# Mutating a nanobody against a DUF86 protein

The target was a DUF86 domain-containing protein from Promicromonospora, possibly just one domain of it.

Target sequence: MTGGVAGSTGGDGAADREKVARYLADLARFGEQARRLVSEGHEAYMAQTFDGERSRGFGEHIVLNIATVAERLPEWFKEQHPDIGWPALKGMRNLIAHVYDGVDDELVWRALEKRVPWMVEELLH

Starting nanobody, numbered sequentially along the chain like the target: QVQLVETGGGLVQPGGSLRLSCTASGFTRPMLLSTWYRQAPGKQRELVAVIIPRYELINYTDSVRGRFTISRDNTKNMVYLQMNSLKPEDTAVYYCNVDSRESWGQGTQVTVSS

Structure prediction before any mutation:
């Protein structure tokens, strides 16, 4: 894999494989961030304090970054892993959209606690 | 707990070569993703190379492409960085990382000067 070839609009050459390597390294990093955040506990995450607000802000950032990678990964790679549920990962961005019913914090927590670690394991193990 | 030890750094003239090694201990399974980073004085730590064996994927930062080669020995939990055609801008402390963990070793100093 040479990695220096200019990308084509078809997106299946050596440059695409190098992009996938970079994106997978990013997903692993986001997964570790999620693991660490979740290890601080659900009560801390939900706390109505400055620290809780910071934790939820960081959790939302992680989810947005994962959704972006799911959007940008090449289709040839995503077709090799259909069980991941790529539309659902892209759609995690909607958990952060401003909604009046207030359920997003718990859904974001569940994504960080369950979906994100599972996705990283499925892709890298 | 995973422990990382980087070795192989040193002082070398421009155009020279060095081979860095990273020993990862505390793993109970094969390394899934391995990276090398470097940090020059006054700069942020930057990614140099990544290897993901499951997909036979390797990537390098542009400034080292064609000169550096990342590799691994999964049976010994070793990661390597072969550095050829070294330049003064390659001077940095080099760190390995495994599976994107927050654990870092002490790094190994590479100095390229005439």
């Amino acid at each position: 894999m040479t990695g220096g070839v200019a990308g084509s609009t078809g997106g299946d050459g050596a440059a695409d494989r190098e992009k996938v390597a970079r994106y997978l390294a990013d997903l692993a990093r986001f997964g570790e961030q999620a693991r660490r955040l979740v290890s601080e506990g659900h009560e801390a995450y939900m706390a109505q304090t400055f620290d809780g607000e910071r934790s939820r802000g960081f959790g939302e950032h992680i989810v947005l970054n994962i959704a972006t990678v799911a959007e940008r990964l090449p289709e040839w790679f995503k077709e090799q892993h259909p069980d991941i549920g790529w539309p659902a990962l892209k759609g995690m961005r909607n958990l952060i959209a401003h909604v009046y019913d207030g359920v997003d914090d718990e859904l974001v927590w569940r994504a960080l606690e369950k979906r994100v670690p599972w996705m990283v394991e499925e892709l890298l193990h | 707990q995973v422990q990382l030890v980087e070795t192989g750094g040193g002082l070398v003239q421009p155009g020279g070569s060095l081979r860095l090694s990273c020993t990862a201990s505390g793993f109970t399974r094969p390394m899934l993703l391995s990276t090398w980073y470097r940090q020059a004085p006054g700069k942020q730590r930057e990614l140099v190379a990544v290897i993901i064996p499951r997909y036979e994927l390797i990537n390098y930062t542009d400034s080292v492409r064609g000169r550096f080669t990342i590799s691994r020995d999964n049976t010994k939990n070793m990661v390597y960085l072969q550095m050829n055609s070294l330049k003064p801008e390659d001077t940095a402390v080099y760190y390995c990382n495994v599976d994107s963990r927050e654990s870092w070793g002490q790094g190994t100093q590479v100095t390229v000067s005439s």

Every complex described here was modeled, and every binding outcome is a prediction rather than a measurement.

## Positions 99 and 52 in CDR3 and CDR2

The first variant carried D99→N in the nanobody's CDR3, and its predicted effect on binding was to strengthen it. Neither the aspartate nor the asparagine made a lasting contact with the target, so the contacts offered no explanation. Removing a negative charge may have helped indirectly, perhaps through the shape of the loop. This variant became the incumbent, the design that the next mutations were made on and compared with.

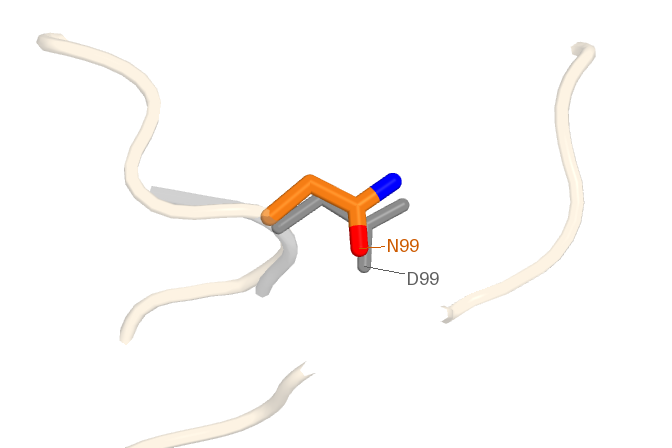
D99→N, with no target residue near enough to draw; close-ups show the old side chain in gray, the new one in orange and target residues in blue. The close-ups each come from a single predicted structure, whose polar contacts are dashed; the text goes by what most predictions agree on, which may be fewer bonds.

With I52→Q, in CDR2, the predicted affinity for the target fell sharply. The isoleucine had rested against A21 and L24, a nonpolar stretch of target helix, whereas the glutamine variant could not be placed on the target with confidence. An amide would find little to hydrogen-bond with on those side chains, which probably made it a poor substitute. The incumbent kept I52.

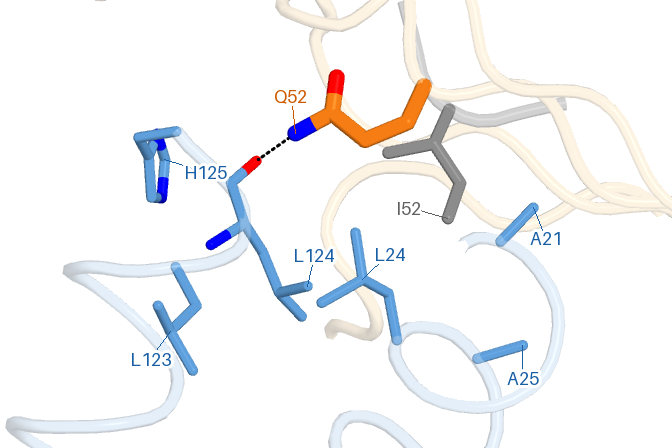
I52→Q, shown with target residues including A21, L24 and A25.

With I52→T, the modeled binder appeared to hold the target less tightly, though the drop was smaller than with glutamine. Again, no reliable pose emerged. Threonine branches close to the backbone as isoleucine does, but it is shorter and carries a hydroxyl, so it likely covered the target's A21 and L24 less well. It was not kept.

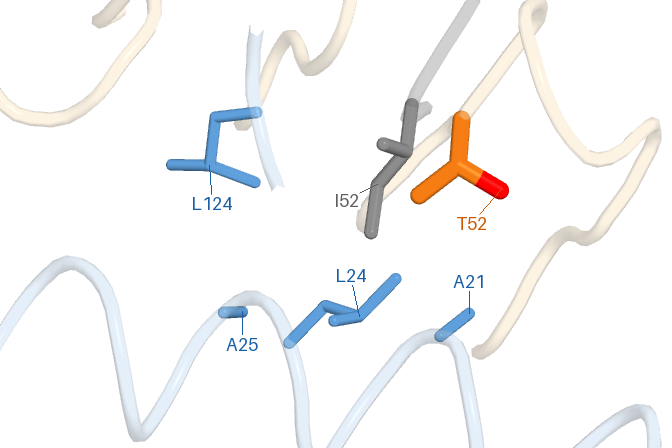
I52→T, beside the target's A21, L24, A25 and L124.

## Charges around the target's E32, R35 and R36

The model said that R101→G, in CDR3, strengthened the interface. The arginine had formed a salt bridge with the target's E32, but it had also sat near the target's R35, another positive charge. Glycine only grazed E32.

Meanwhile, CDR1 found new contacts. The binder's R29 took up a salt bridge with E32, along with the same awkward closeness to R35, and the binder's P30 settled against the target's H125. Since the repulsion had moved rather than vanished, the gain may have come from making room for this rearrangement. The variant became the incumbent, carrying N99 and G101.

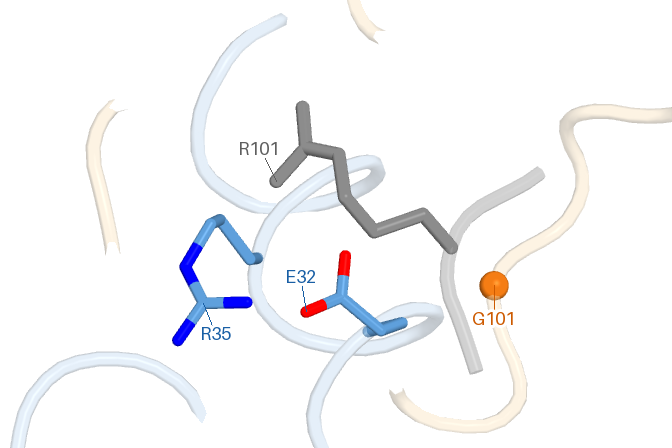
R101→G, with the target's E32 and R35.

Taken on its own, R29→K in the binder's CDR1 appeared to disfavor binding in the model. The arginine had bridged to both E32 and E121 on the target, while the lysine merely brushed E32. The binder's E102 gained a salt bridge with the target's R35, evidently too little to compensate. Both side chains are positive, so the difference probably lay in arginine's longer reach and broad guanidinium group, which can engage several partners at once. The incumbent retained its arginine.

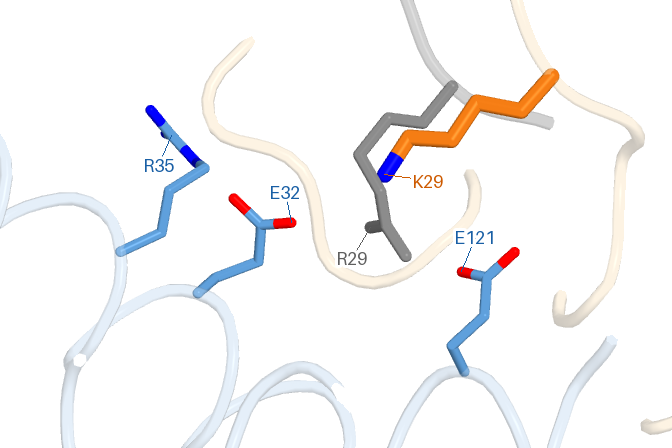
R29→K on the binder, with the target's E32, R35 and E121.

What E102→Q did to predicted binding was leave it about as it was. In the incumbent, this CDR3 glutamate had no consistent partner, although it had paired with the target's R36 in the starting design. The glutamine lay against R36 and hydrogen-bonded to it. That this brought no clear gain suggested a forgiving position, where a charged or a neutral polar group could serve. E102 stayed.

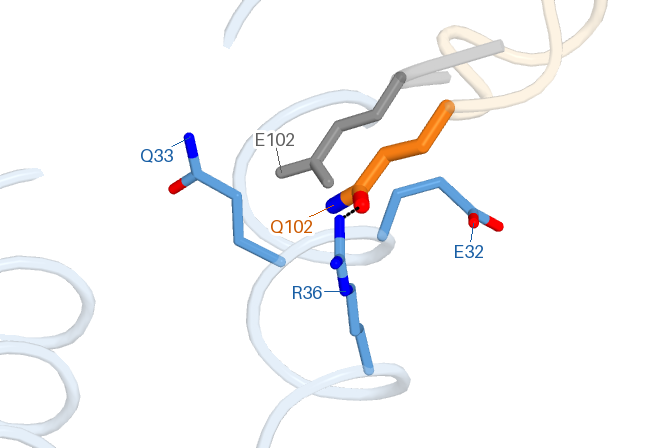
E102→Q, near the target's E32, Q33 and R36.

## CDR2 and the surfaces around the target's L24

With Y55→M, the computed affinity dropped steeply. This CDR2 tyrosine had nestled among the target's L24, F77, H81 and L123, hydrogen-bonding to H81 and to the backbone of L123. The methionine variant had no dependable pose. Methionine is hydrophobic, but it has neither a flat ring nor a hydroxyl, and the pocket may have needed both. The incumbent was unchanged.

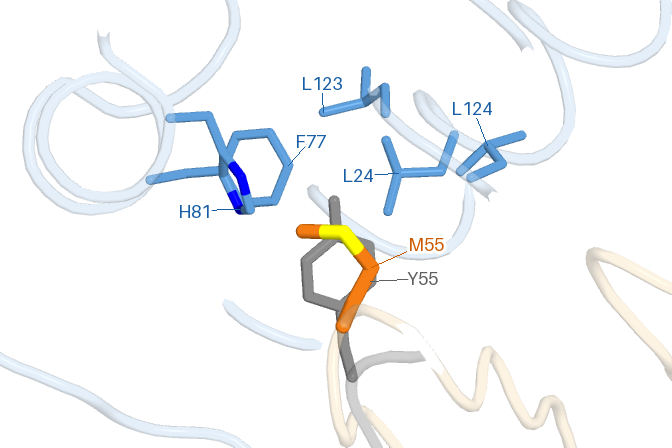
Y55→M, among the target's L24, F77, H81, L123 and L124.

With Y55→W, the binder was predicted to bind much less tightly, and its position on the target was again uncertain. An aromatic ring alone was apparently not enough. Tryptophan is wider than tyrosine, and its ring NH points in a different direction from tyrosine's hydroxyl, so it may have missed both the shape of the pocket and its polar partners. Y55 stayed.

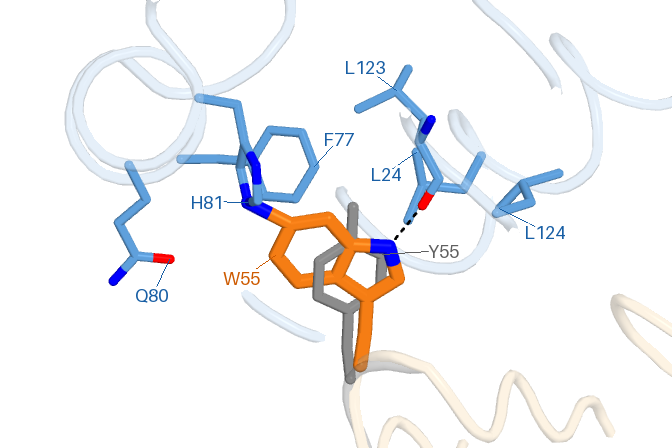
Y55→W, with target residues including L24, F77, H81 and L123.

According to the model, I52→F greatly weakened the interface. The isoleucine's contacts with the target's A21 and L24 gave way to a complex that could not be modeled confidently. Phenylalanine is thoroughly nonpolar, so polarity could not explain every loss at this position. Together, glutamine, threonine and phenylalanine pointed to a need for a hydrophobic side chain of about isoleucine's size and shape, and the incumbent kept it.

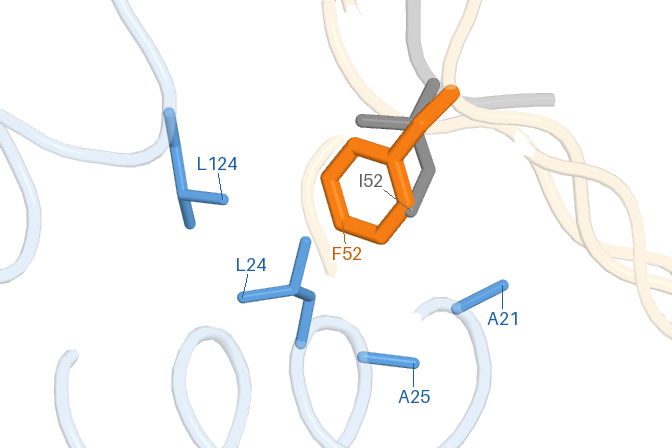
I52→F, next to the target's A21, L24, A25 and L124.

## The target's C-terminal end

By itself, L32→Y in CDR1 appeared to favor binding in the predictions. The leucine had leaned on the target's last residues, L124 and H125. Tyrosine kept that packing and added a hydrogen bond to H125, a plausible match for a surface that is partly nonpolar and partly polar.

Other contacts shifted too. The binder's R29 left the target's E32 and R35, losing both the salt bridge and the repulsion, and came to lie against H125 with a hydrogen bond. The binder's P30 let go of H125, and its V50 reached the target's A25. Any of these shifts could have contributed. Y32 joined N99 and G101 in the new incumbent.

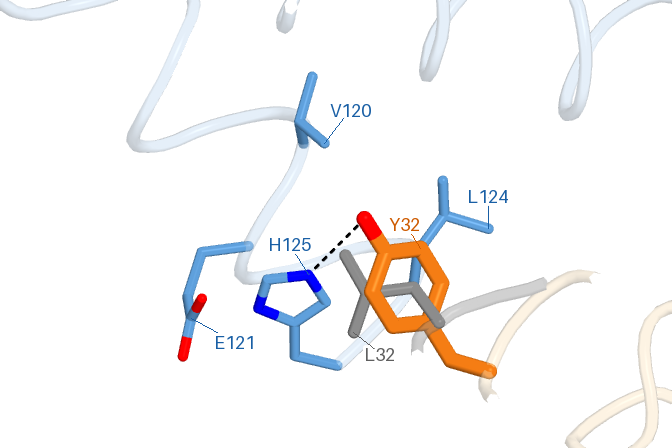
L32→Y, with the target's V120, E121, L124 and H125.

The expected effect of R54→K, in CDR2, was to leave binding roughly unchanged. The arginine had hydrogen-bonded to the backbone of the target's E122 and L123, at the end of a helix, where exposed carbonyls welcome a positive donor. Lysine made the same bonds and also lay against L124 and H125, while the binder's Y32 lost its hydrogen bond to H125. Unlike position 29, this site seemed content with either basic residue. The incumbent kept R54.

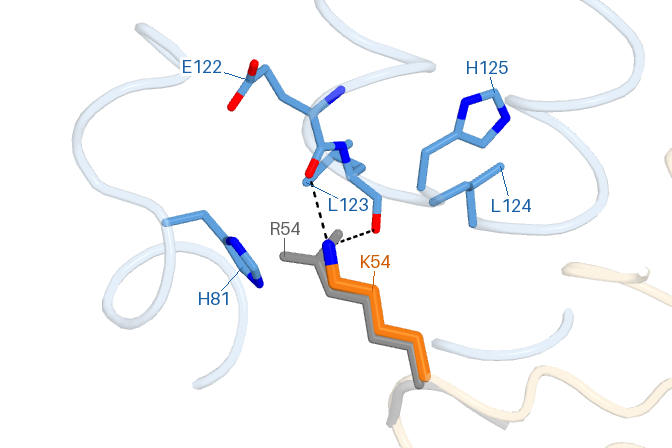
R54→K, beside the target's H81 and residues E122 through H125.

## The helix from R17 to R29 and the neighboring pocket

With N59→P, in CDR2, the modeled affinity fell. The asparagine had hydrogen-bonded to the backbone of the target's E18 and rested on R22. Proline, which cannot donate a hydrogen bond and restricts the backbone, sat against E18 and A21 instead.

The binder's S100 gained a hydrogen bond to the backbone of the target's A25, but its D62 came close to the similarly charged E18. The binder also lost the links from its R29 to E121, Y32 to H125 and V50 to A25. Such scattered changes suggested that proline had shifted how the whole nanobody sat, and it was not kept.

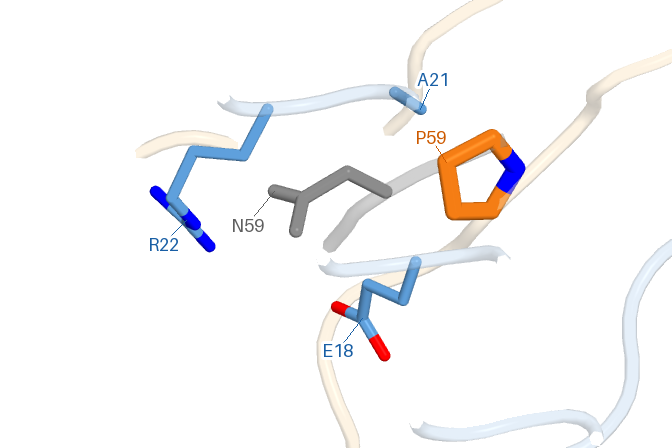
N59→P, with the target's E18, A21 and R22.

With L33→R, in CDR1, the binder appeared to grip the target far less tightly in the model. The leucine had covered the target's A25, and the arginine variant yielded no trustworthy pose. An alanine offers a small nonpolar surface with nothing to balance a charge, so a long, charged side chain was probably hard to accommodate. L33 stayed.

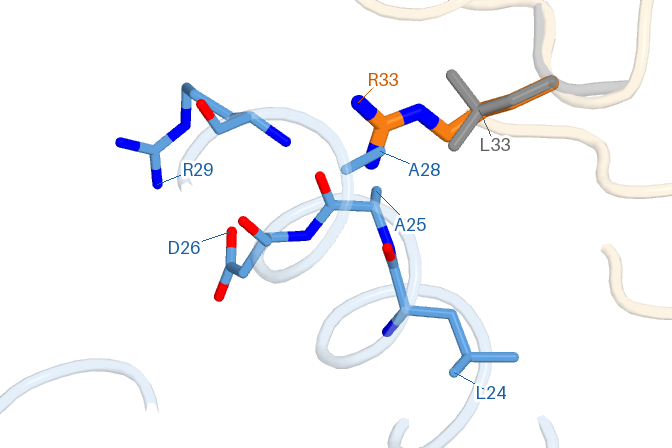
L33→R, with the variant laid onto the earlier design's pose, near target residues including A25, A28 and R29.

The model said that L33→I weakened the interface severely. Isoleucine still touched the target's A25 and even reached A28, but the binder's Y32 lost its hydrogen bond to H125, V50 left A25, and N59 left R22. Leucine and isoleucine differ only in where they branch, so the earlier branch may have nudged the surfaces out of register. Along with the arginine result, this suggested that leucine's particular shape mattered, and the incumbent kept it.

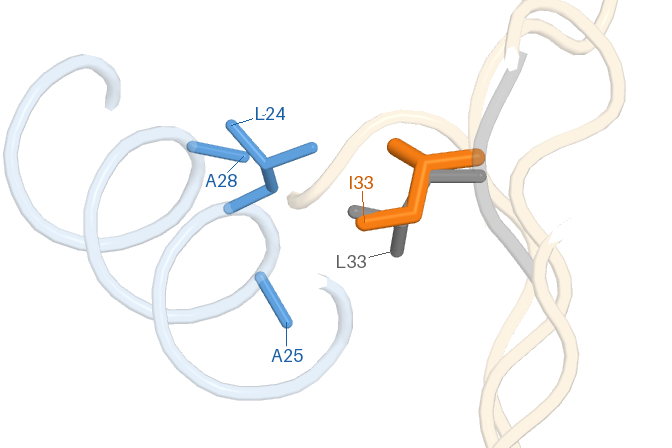
L33→I, against the target's L24, A25 and A28.

On its own, Y55→S was predicted to disfavor binding strongly. Besides its pocket contacts, the tyrosine had been making a hydrogen bond from its backbone to the target's R17. With serine, the model could not settle on a pose. Serine has a hydroxyl, but it is presumably too short to fill the pocket or reach the target's H81 and L123. Like methionine and tryptophan, it offered only part of tyrosine's chemistry, and it was set aside.

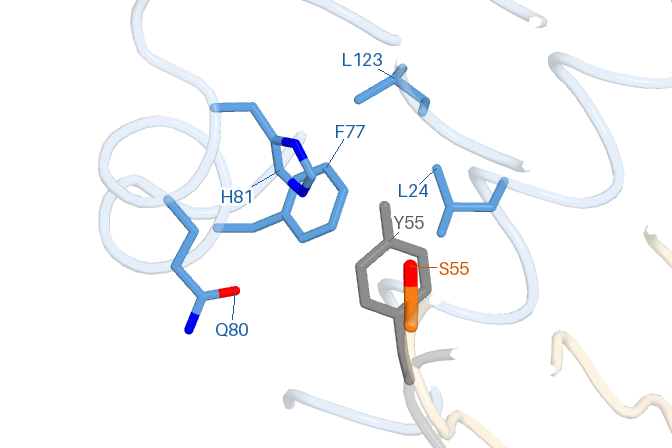
Y55→S, with target residues including L24, F77, H81 and L123.

What S100→Q did to computed binding was strengthen it. This CDR3 serine had touched only the target's A28. The longer glutamine lay along the target's A28 and R29 and hydrogen-bonded to the backbone of A25, so its extra reach probably supplied both packing and a polar anchor. The binder's E102 also lost an unfavorable closeness to the target's E32.

The gain came despite the binder's N59 leaving R22 and its Y32 losing the hydrogen bond to H125, a sign that this bond was dispensable. Q100 was carried into the new incumbent.

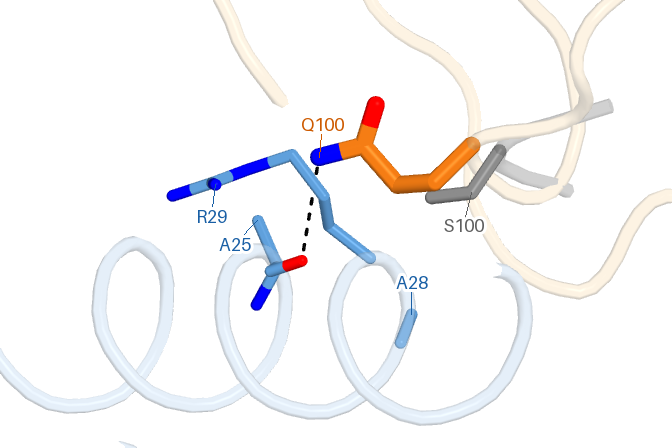
S100→Q, alongside the target's A25, A28 and R29.

With L57→Q, in CDR2, the predicted affinity fell a long way. Glutamine touched the same target residues as leucine had, R17, V20 and A21, and the binder even gained contacts from V50 to A21 and from N59 to E18. However, the backbones of the binder's Y55 and E56 lost their hydrogen bonds to R17, and Y55 lost its bond to H81. A polar amide on this largely nonpolar patch may have unsettled the neighboring loop. L57 stayed.

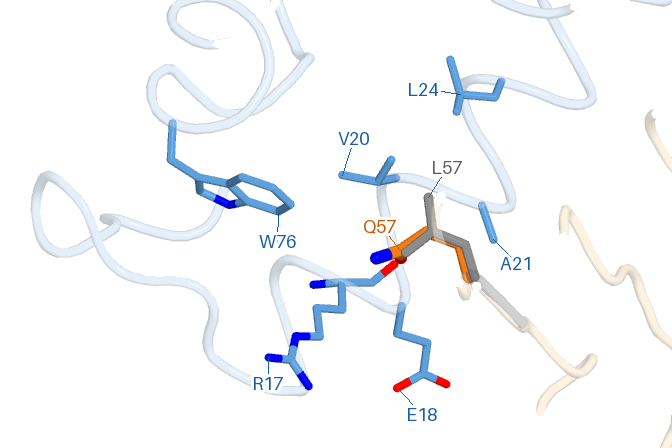
L57→Q, with target residues including R17, V20, A21 and L24.

## What this target wants from a binder

The best design combined L32→Y, D99→N, S100→Q and R101→G. It had a confidently modeled interface and was predicted to bind far better than the starting nanobody.

Final sequence: QVQLVETGGGLVQPGGSLRLSCTASGFTRPMYLSTWYRQAPGKQRELVAVIIPRYELINYTDSVRGRFTISRDNTKNMVYLQMNSLKPEDTAVYYCNVNQGESWGQGTQVTVSS

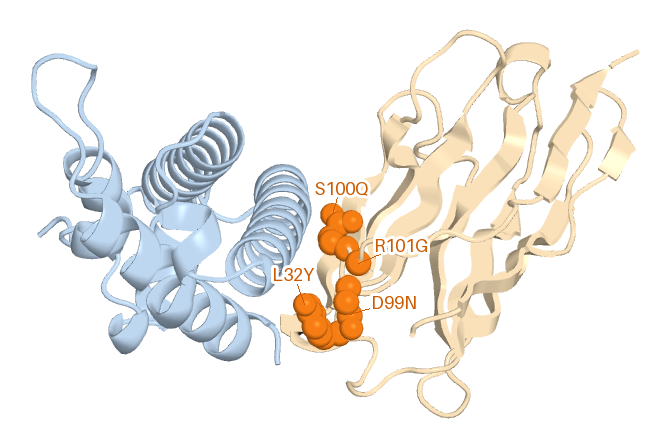
The final complex, with the target in pale blue, the binder in pale orange and the side chains that differ from the start as orange spheres.

The predictions favored a closely fitted hydrophobic core, with the binder's L33, I52 and L57 lying on the target helix around V20, A21, L24 and A25. They also favored tyrosine at binder position 55, where a ring and a hydroxyl together suited the pocket formed by the target's L24, F77, H81 and L123.

Around that core, the model preferred side chains that could both pack and hydrogen-bond. On the binder, that meant tyrosine at 32 against the target's L124 and H125, glutamine at 100 along the helix, and arginine rather than lysine at 29, reaching E121 and H125. Asparagine was favored over aspartate at 99, and glycine over arginine at 101, though apparently for indirect reasons. Position 54 accepted arginine or lysine, and 102 accepted glutamate or glutamine.

The predictions argued against proline at binder position 59, polar or charged residues in the hydrophobic core, and any of the tested replacements for Y55. Even nonpolar swaps at 33 and 52 were predicted to be costly, so the core appeared to need a matching shape as much as a hydrophobic side chain.